# A Helical Binder against EccA1, a Mycobacterium Secretion Protein

An aspartate sits on a helix of EccA1, between an arginine and a methionine, and three side chains of a small designed protein crowd around it. EccA1 is an ESX-1 secretion system protein from Mycobacterium, and the stretch used here may be only one of its domains. Every structure and every effect below is computed by a structure prediction model, and no experiment confirms any of them.

Target sequence: MIIAGYSSDIDRLLETNEGLRSRFATRIEFDTYSPEELLEIANVIAAADDSALTAEAAENFLQAAKQLEQRMLRGRRALDVAGNGRYARQLVEASEQCRDMRLAQVLDIDTLDEDRLREINGSDMAEAIAAVHAHLNMRE

Starting design, a 68-residue minibinder: MKADELLLLLERNFGGRYRFRAEEKDGEYTIYIYDKDTGERYVYHVPDYEAFIKLVHYFFRLLIRRKR

Modelled complex:
Amino acid sequence: MIIAGYSSDIDRLLETNEGLRSRFATRIEFDTYSPEELLEIANVIAAADDSALTAEAAENFLQAAKQLEQRMLRGRRALDVAGNGRYARQLVEASEQCRDMRLAQVLDIDTLDEDRLREINGSDMAEAIAAVHAHLNMRE
Amino acid sequence: MKADELLLLLERNFGGRYRFRAEEKDGEYTIYIYDKDTGERYVYHVPDYEAFIKLVHYFFRLLIRRKR
Repeated sequence: MIIAGYSSDIDRLLETNEGLRSRFATRIEFDTYSPEELLEIANVIAAADDSALTAEAAENFLQAAKQLEQRMLRGRRALDVAGNGRYARQLVEASEQCRDMRLAQVLDIDTLDEDRLREINGSDMAEAIAAVHAHLNMRE
Repeated sequence: MKADELLLLLERNFGGRYRFRAEEKDGEYTIYIYDKDTGERYVYHVPDYEAFIKLVHYFFRLLIRRKR
């Protein structure tokens, strides 16, 4: 049967083959996510916090992750030193803090609509990237 | 981000109704919130500075949305 739910067939295969499930589970836990996959993770994390990346914030995130993918730090890929999957969470959390600080300095925050309260803009993400990357150099 | 800076901004934005105070002891933090309108006091204890910063940002987001 040709099924529209192709992913459900893969899930079913994994349930009936313990060796295969173990290999996929290990891959998820230890594999390096691509910058694009990290951005998808970041969008999920942000949505869970009732936040949303603007297009500029997403582009800044993507470029930062690509830079870390290409660089070495202390004998390891810099993206792996950053924690890989945890890097997405760290950047979202730091950028939310930058947004909150920016909003706290707005004189008339009552006039901002819901979208502006949720948004993580390009400057919020840029500040977060700078802060998180500065800590990478000091973590040894 | 400095937690004391955001606490000052919280006081600036919501100090007409709330008073915020924080204490550090043995690497743990306590936040005191006094509601000037009701006289109610709230006390929150967190185990480290990272949790403390997250809690301060949580209060900011909560109070901003409540103000709407």

## The helical face around D100

The aspartate is the target's D100. In the starting design, the binder's H57 hydrogen-bonds to it, while F60 and R61 pack against it. All three lie on the binder's helix 2. Around this center, the binder's L6 and L9 pack on the target's M101, and I64 packs on I109 and L117. Charged pairs ring the site: binder K54 with target E93, K67 with D110, R65 with D50 and E114, and R68 with E114.

Each trial applies its edits to the parent sequence, meaning the best design so far.

## The I109 loop and the L117 end

Trial 1 combines L10I, N13R and R65F. The binder's L10 has no steady target contact, N13 hydrogen-bonds to the backbone of the target's A104, and R65 forms salt bridges with D50 and E114 while lying close to the like-charged R118. In our computational screen, L10I/N13R/R65F is predicted to strengthen binding, and it becomes the parent sequence. R13 now packs on the target's I109, and F65 packs on L117 and R118. Elsewhere, the binder's R61 gains a salt bridge with D100, while R68 trades its salt bridge with E114 for a hydrogen bond to the backbone of I109. A nonpolar ring probably suits L117 better than a charged chain does, though the three edits are not separated.

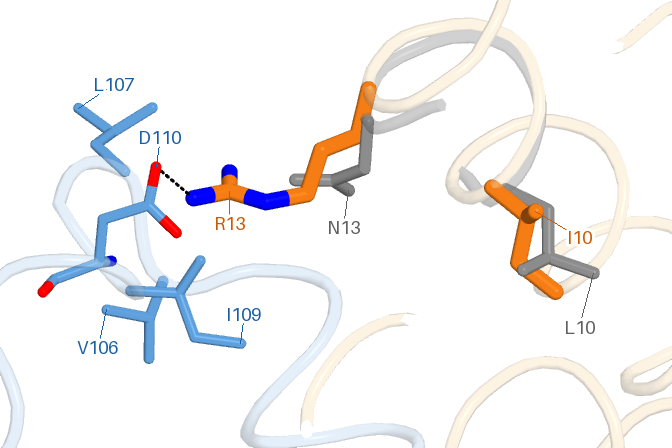
Close-up of N13R and L10I with target residues V106, L107, I109 and D110, the old side chains gray, the new ones orange and the target's residues blue, and the old binder laid onto the new pose. These views use one predicted model apiece and draw its polar contacts as dashes; the description keeps to bonds found in a majority of the models.

Trial 2 pairs I53S with F60L. The binder's I53 only grazes the target's Q97, while F60 packs on D100, L103 and A104. Comment attached to I53S/F60L: predicted to hurt binding badly, so the parent sequence stays. The model no longer places the binder reliably, which leaves no new contacts to read. Leucine is smaller than phenylalanine and has no aromatic ring, so it may fill the space over L103 and A104 less well.

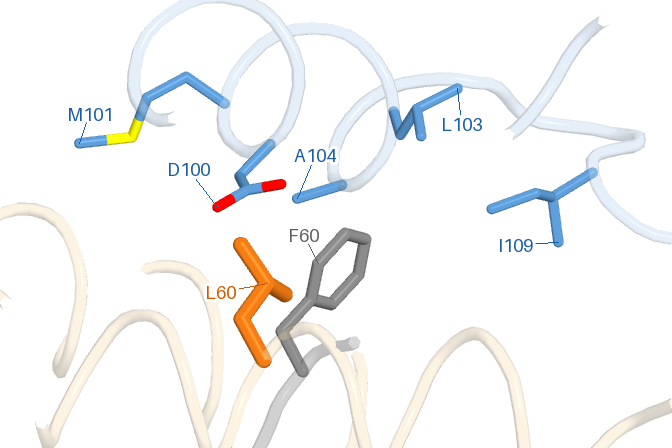
Close-up of F60L with target residues D100, M101, L103, A104 and I109.

Trial 3 pairs R13F with R68W. The binder's R13 packs on I109; R68 hydrogen-bonds to the backbone of I109, D110 and L112 and also packs on D110 and L117. R13F/R68W against the target: strongly unfavorable, by prediction, and the parent sequence is kept. Again there is no dependable pose to describe. Both edits remove a positive charge, and tryptophan has far less hydrogen-bonding capacity than arginine, so the loss of R68's polar contacts is a plausible contributor.

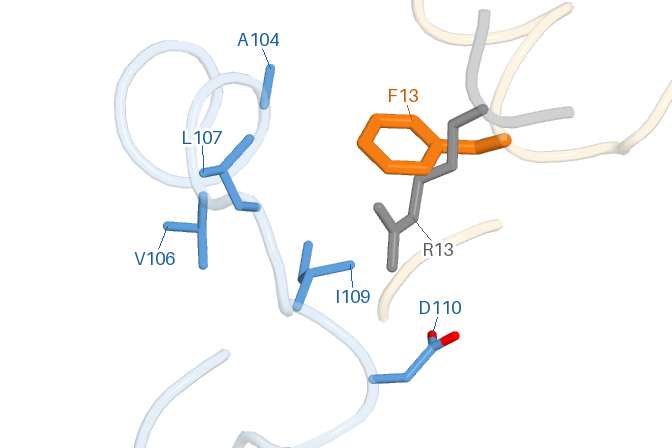
Close-up of R13F with target residues A104, V106, L107, I109 and D110.

## The E93 end and the D100 center

Trial 4 pairs G16D with E50Y. Neither the binder's G16 nor its E50 has a steady target contact. Following G16D/E50Y, predicted binding to the target is greatly enhanced, and both edits enter the parent sequence. Y50 now hydrogen-bonds to the target's E93 and packs on it, while D16 still touches nothing. Elsewhere, the binder's L9 packs on M101, I53 on Q97, and R61 adds a hydrogen bond to the backbone of L117. Glutamate shares E93's negative charge, whereas tyrosine is neutral and can hydrogen-bond to it, which may explain part of the gain.

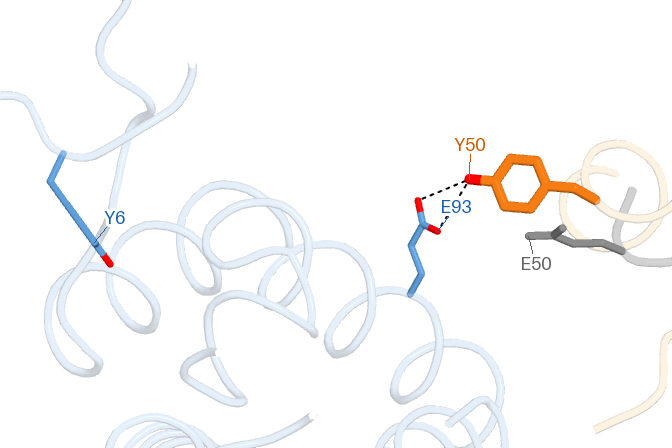
Close-up of E50Y with target residues Y6 and E93.

Trial 5 combines Y50R, R61Q and F65Y. In the parent sequence, the binder's Y50 holds E93. R61 forms a salt bridge with D100 and hydrogen-bonds to the backbone of L117, despite lying near the like-charged R99. F65 packs on E114, L117 and R118. Relative to the running best, Y50R/R61Q/F65Y makes the predicted interaction with the target far weaker, and none of the three is carried forward. The new pose is too uncertain to yield contacts. Glutamine has no charge with which to pair with D100, a likely cost, but the trial cannot divide the blame.

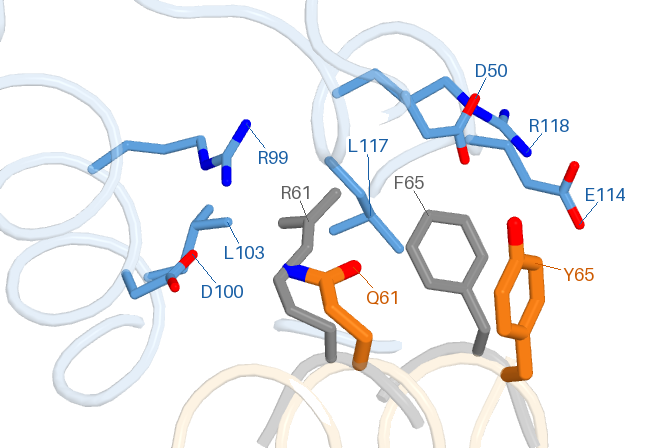
Close-up of R61Q and F65Y with target residues D50, R99, D100, L103, E114, L117 and R118, the variant laid onto the earlier design's pose.

Trial 6 pairs F60L with K67R. The binder's F60 still packs on D100, L103 and A104, and K67 makes only marginal contact with D110. Within the binder, the F60L/K67R change is predicted to decrease affinity for the target sharply, and the parent sequence stands. The model offers no trustworthy placement. K67R keeps its positive charge, so the smaller, non-aromatic leucine at position 60 looks the likelier problem.

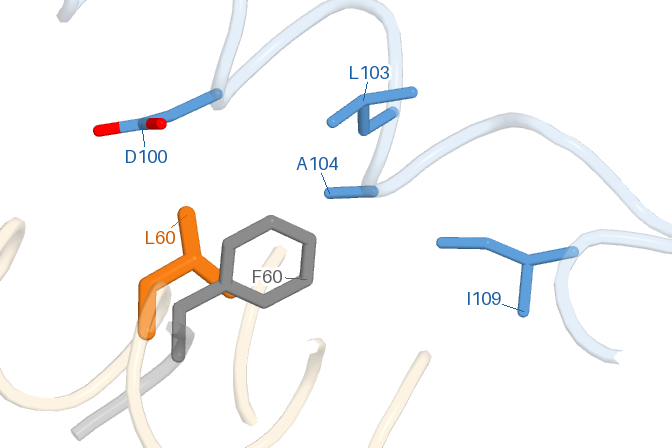
Close-up of F60L with target residues D100, L103, A104 and I109.

## D110, Q97 and their neighbors

Trial 7 combines R13H, H57T and K67R. The binder's R13 hydrogen-bonds to the backbone of A104 and V106 and packs on I109. H57 packs on Q97 and D100 and hydrogen-bonds to D100, while K67 lies at the edge of D110. In our computational screen, R13H/H57T/K67R is predicted to weaken binding severely, so the parent sequence is unchanged. H13 keeps the contacts of R13, and R67 forms a salt bridge with D110. T57, however, only packs on D100, and the binder's L6 and L9 lose M101, although Y50 gains packing on Q97. Threonine is smaller than histidine, and the lost hydrogen bond to D100 may matter most.

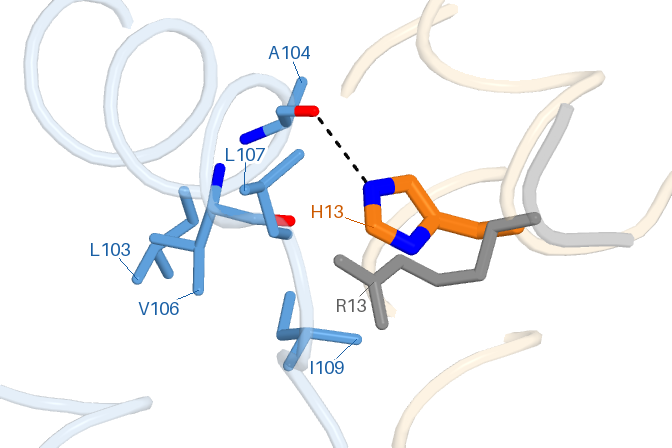
Close-up of R13H with target residues L103, A104, V106, L107 and I109, the old binder laid onto the new pose.

Trial 8 pairs V46L with K67R. The binder's V46, on strand 3, has no steady target contact, and K67 barely reaches D110. Comment attached to V46L/K67R: predicted to hurt binding, by a plain margin rather than a large one. Neither edit is kept. R67 forms a salt bridge with D110 and L46 remains clear of the target, so the contacts do not explain the loss.

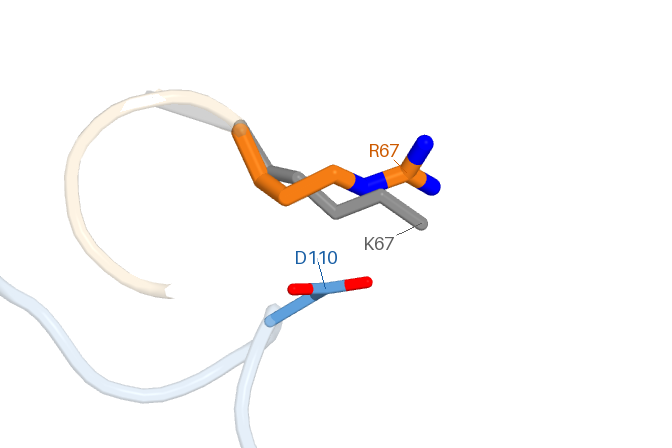
Close-up of K67R with target residue D110.

Trial 9 pairs R17D with I53S. The binder's R17 has no steady target contact, while I53 packs on Q97. R17D/I53S against the target: favorable, by prediction, and both edits join the parent sequence. D17 still has no steady contact, and S53 touches Q97 only lightly. The interface has therefore lost a little packing, and its contacts do not account for the gain. I53S also appears in trial 2, so the very poor prediction there need not come from the serine.

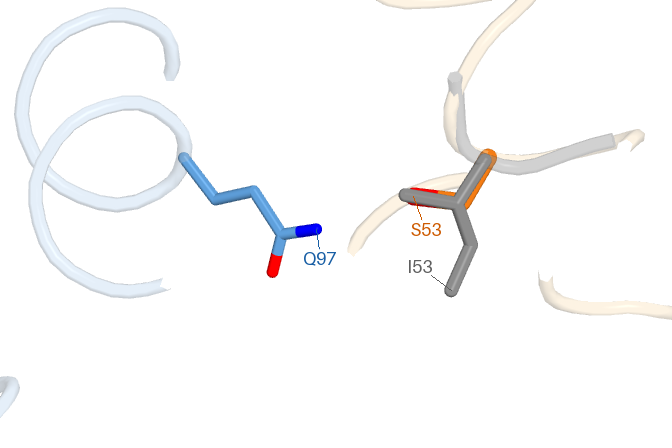
Close-up of I53S with target residue Q97.

## The D100 salt bridge and the L117 patch

Trial 10 combines M1T, R61M and F65K. The binder's M1 has no steady target contact by now. R61 packs on D100, forms a salt bridge with it and hydrogen-bonds to the backbone of L117, and F65 packs on E114, L117 and R118. Following M1T/R61M/F65K, predicted binding to the target is greatly reduced, and the parent sequence remains. No reliable pose comes back. Methionine is uncharged and cannot replace the salt bridge to D100, which probably accounts for some of the damage.

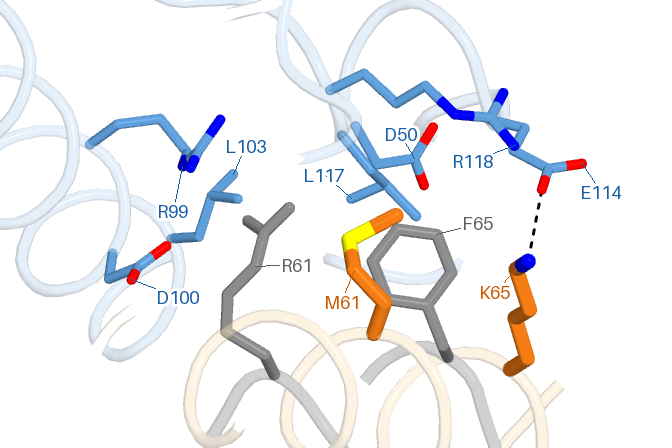
Close-up of R61M and F65K with target residues D50, R99, D100, L103, E114, L117 and R118.

Trial 11 pairs A3M with K67R. The binder's A3 has no steady target contact, and K67 only skims D110. Relative to the running best, A3M/K67R makes the predicted interaction with the target much weaker, and neither edit is retained. The whole pose shifts. M3 and R67 both lack steady target contacts, while R13 gains a hydrogen bond to the backbone of L107. Nothing in these contacts explains so large a loss.

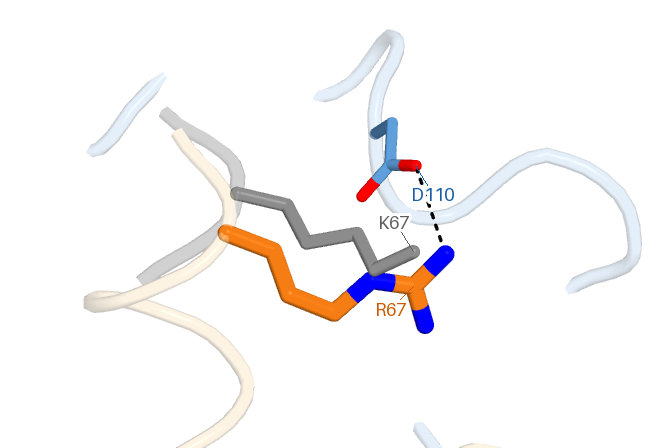
Close-up of K67R with target residue D110.

Trial 12 combines A3M, Y44F and R61M. The binder's A3 and Y44 have no steady target contact; R61 holds D100 and the backbone of L117 as before. Within the binder, the A3M/Y44F/R61M change is predicted to lower affinity for the target by a wide margin, and the parent sequence is kept. The binder's placement becomes unreliable. Losing the positive charge opposite D100 is again a reasonable suspect, but A3M also belongs to the poor trial 11 and cannot be cleared.

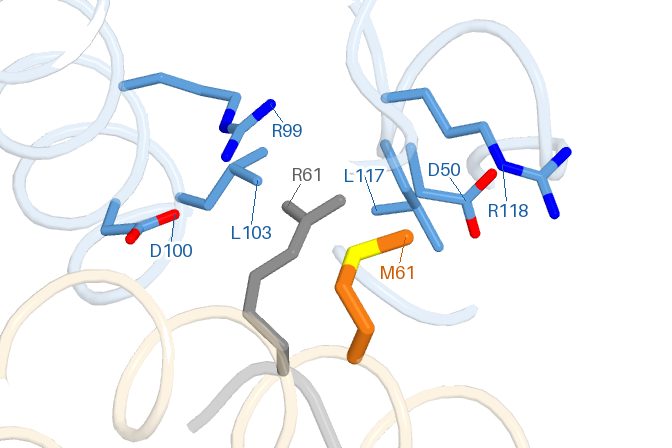
Close-up of R61M with target residues D50, R99, D100, L103, L117 and R118.

Trial 13 pairs E5K with R61I. The binder's E5 has only a faint contact with M101, whereas R61 has its salt bridge to D100 and its hydrogen bond to the backbone of L117. In our computational screen, E5K/R61I is predicted to weaken binding drastically, and the parent sequence holds. There is no secure pose to examine. Isoleucine is nonpolar and can make neither of R61's polar contacts, which fits the result, though E5K may add to it.

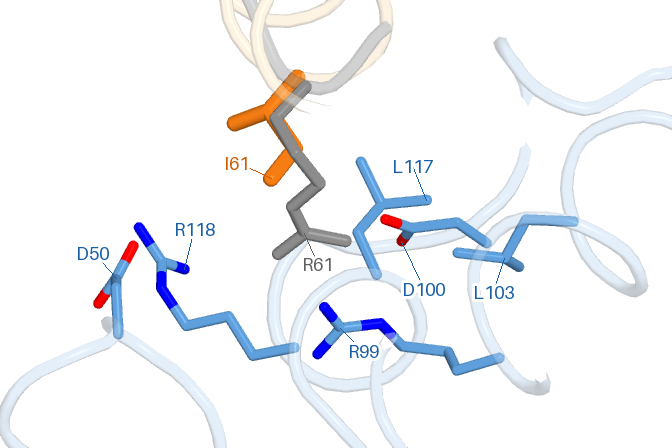
Close-up of R61I with target residues D50, R99, D100, L103, L117 and R118, the variant laid onto the earlier design's pose.

## From the D110 edge to E127

Trial 14 pairs D37K with K67R. The binder's D37, in a loop, has no steady target contact, and K67 sits at the margin of D110. Comment attached to D37K/K67R: predicted to matter little for binding, with the result about level. The parent sequence stays as it is. Neither K37 nor R67 has a steady target contact. Lysine and arginine share a positive charge, which may be why the swap at this lightly used position costs so little.

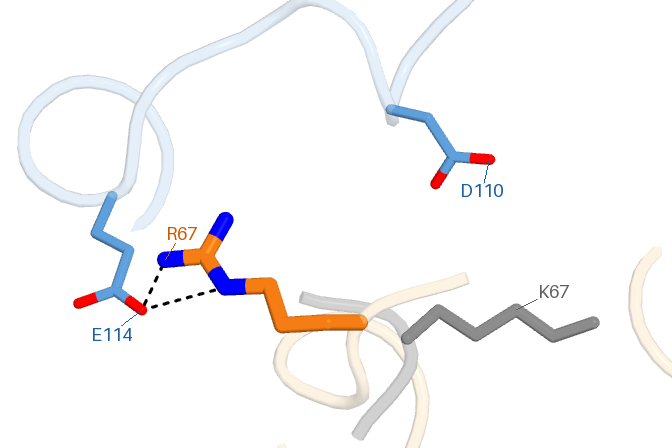
Close-up of K67R with target residues D110 and E114.

Trial 15 pairs D35N with R61M. The binder's D35, on strand 2, has no steady target contact; R61 carries the same polar contacts to D100 and L117. D35N/R61M against the target: highly unfavorable, by prediction, and neither edit is adopted. This time the pose can be read. N35 remains away from the target, and M61 still packs on D100 but has lost the salt bridge and the backbone hydrogen bond. An uncharged side chain touching an aspartate is probably a poor substitute for arginine.

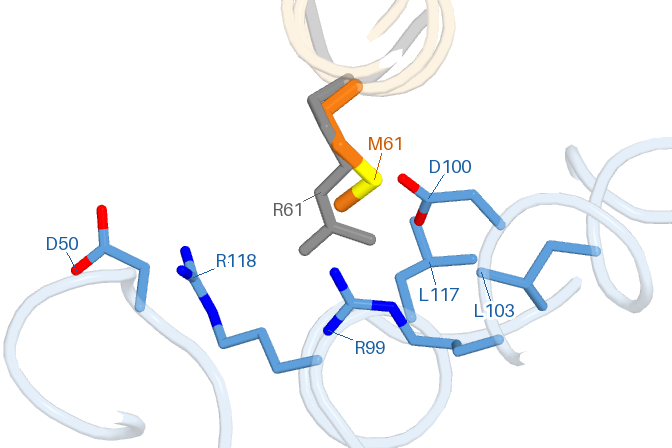
Close-up of R61M with target residues D50, R99, D100, L103, L117 and R118.

Trial 16 combines A51G, F60L and F65R. The binder's A51 has no steady target contact, F60 packs on D100, L103 and A104, and F65 packs on E114, L117 and R118. Following A51G/F60L/F65R, predicted binding to the target falls steeply, and the parent sequence is retained. No new contacts can be trusted. F65R restores a positive charge beside R118 and removes a nonpolar ring from L117, a likely penalty that here cannot be told apart from that of F60L.

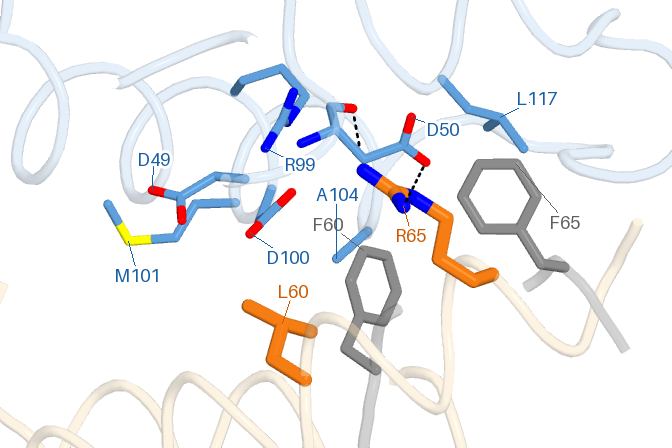
Close-up of F65R and F60L with target residues D49, D50, R99, D100, M101, A104 and L117.

Trial 17 pairs V56A with F65K. The binder's V56 has no steady target contact, while F65 packs on E114, L117 and R118. Relative to the running best, V56A/F65K makes the predicted interaction with the target far weaker, so the parent sequence continues. The pose is not dependable. Lysine brings R118's own charge and no aromatic ring to this patch, which probably hurts, even with E114 nearby.

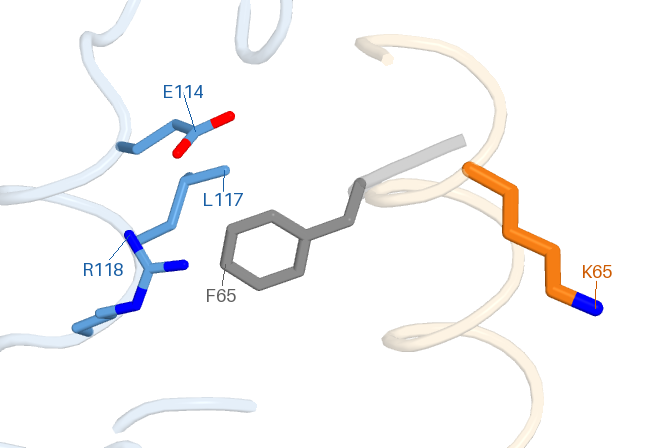
Close-up of F65K with target residues E114, L117 and R118, the variant laid onto the earlier design's pose.

Trial 18 pairs K2N with A51G. The binder's K2 forms a salt bridge with the target's E127, and A51 has no steady target contact. Within the binder, the K2N/A51G change is predicted to cut affinity for the target heavily, and neither edit is carried forward. The model gives no settled placement. Asparagine is neutral and cannot keep the salt bridge with E127, one probable cause, but A51G also appears in trial 16 and may contribute.

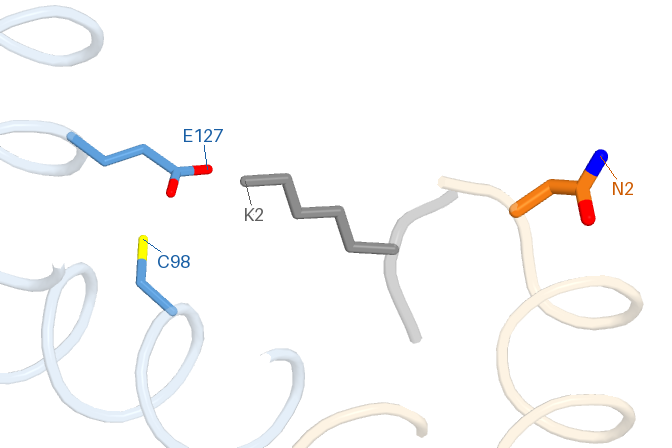
Close-up of K2N with target residues C98 and E127, the variant laid onto the earlier design's pose.

## The assembled interface

The overall best is the parent sequence set in trial 9. It carries L10I/N13R/R65F, G16D/E50Y and R17D/I53S, and is predicted to bind far better than the starting design.

Final design: MKADELLLLIERRFGDDYRFRAEEKDGEYTIYIYDKDTGERYVYHVPDYYAFSKLVHYFFRLLIFRKR

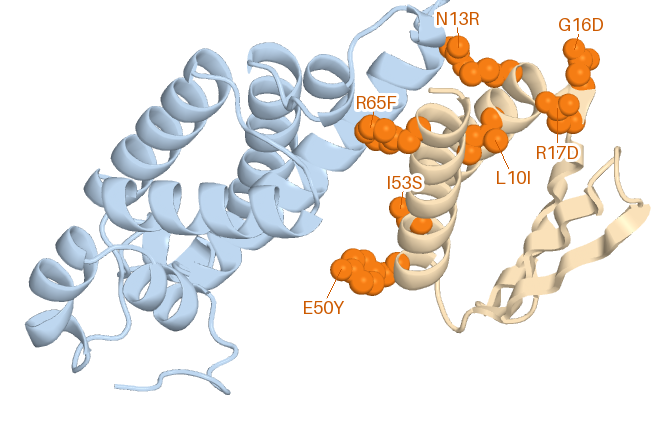
The whole final complex, with the target pale blue, the binder pale orange and the side chains that differ from the start shown as orange spheres.

## What this target wants from a binder

The predictions favor a positive charge facing D100. Arginine at binder position 61 fills that role, and every trial that replaces it, with glutamine, methionine or isoleucine, is predicted to be far worse. Other edits are always present, but D35N in trial 15 touches nothing, which makes R61 the strongest suspect there.

Beside it, the predictions favor a large aromatic at position 60, over D100, L103 and A104. Leucine there appears in three trials with different partners, all predicted far worse. H57 also serves D100, with a hydrogen bond, but its only replacement, threonine, comes with two other edits.

At position 65, next to L117 and R118, phenylalanine is preferred to the original arginine as part of trial 1. Lysine, arginine and tyrosine each appear later in trials predicted far worse, so a nonpolar aromatic is the safer choice and a positive charge is best avoided. The case against tyrosine is weak, because R61Q and Y50R accompany it.

At the edges, the predictions favor tyrosine at position 50 to meet E93, arginine at 13 near I109 and the backbone of A104 and V106, arginine at 68 for the backbone of I109, D110 and L112, and lysine at 2 to pair with E127. Each rests on combined edits. Position 67, near D110, seems to accept lysine or arginine, since K67R with D37K changes little, and a clearer salt bridge there does not guarantee a better prediction.

Positions without target contact still call for caution. A3M and A51G each recur in trials predicted far worse, and the contacts do not show why; G16D and R17D arrive with improvements that cannot be assigned to them. The predictions favor keeping the D100 center intact and testing edits elsewhere one at a time.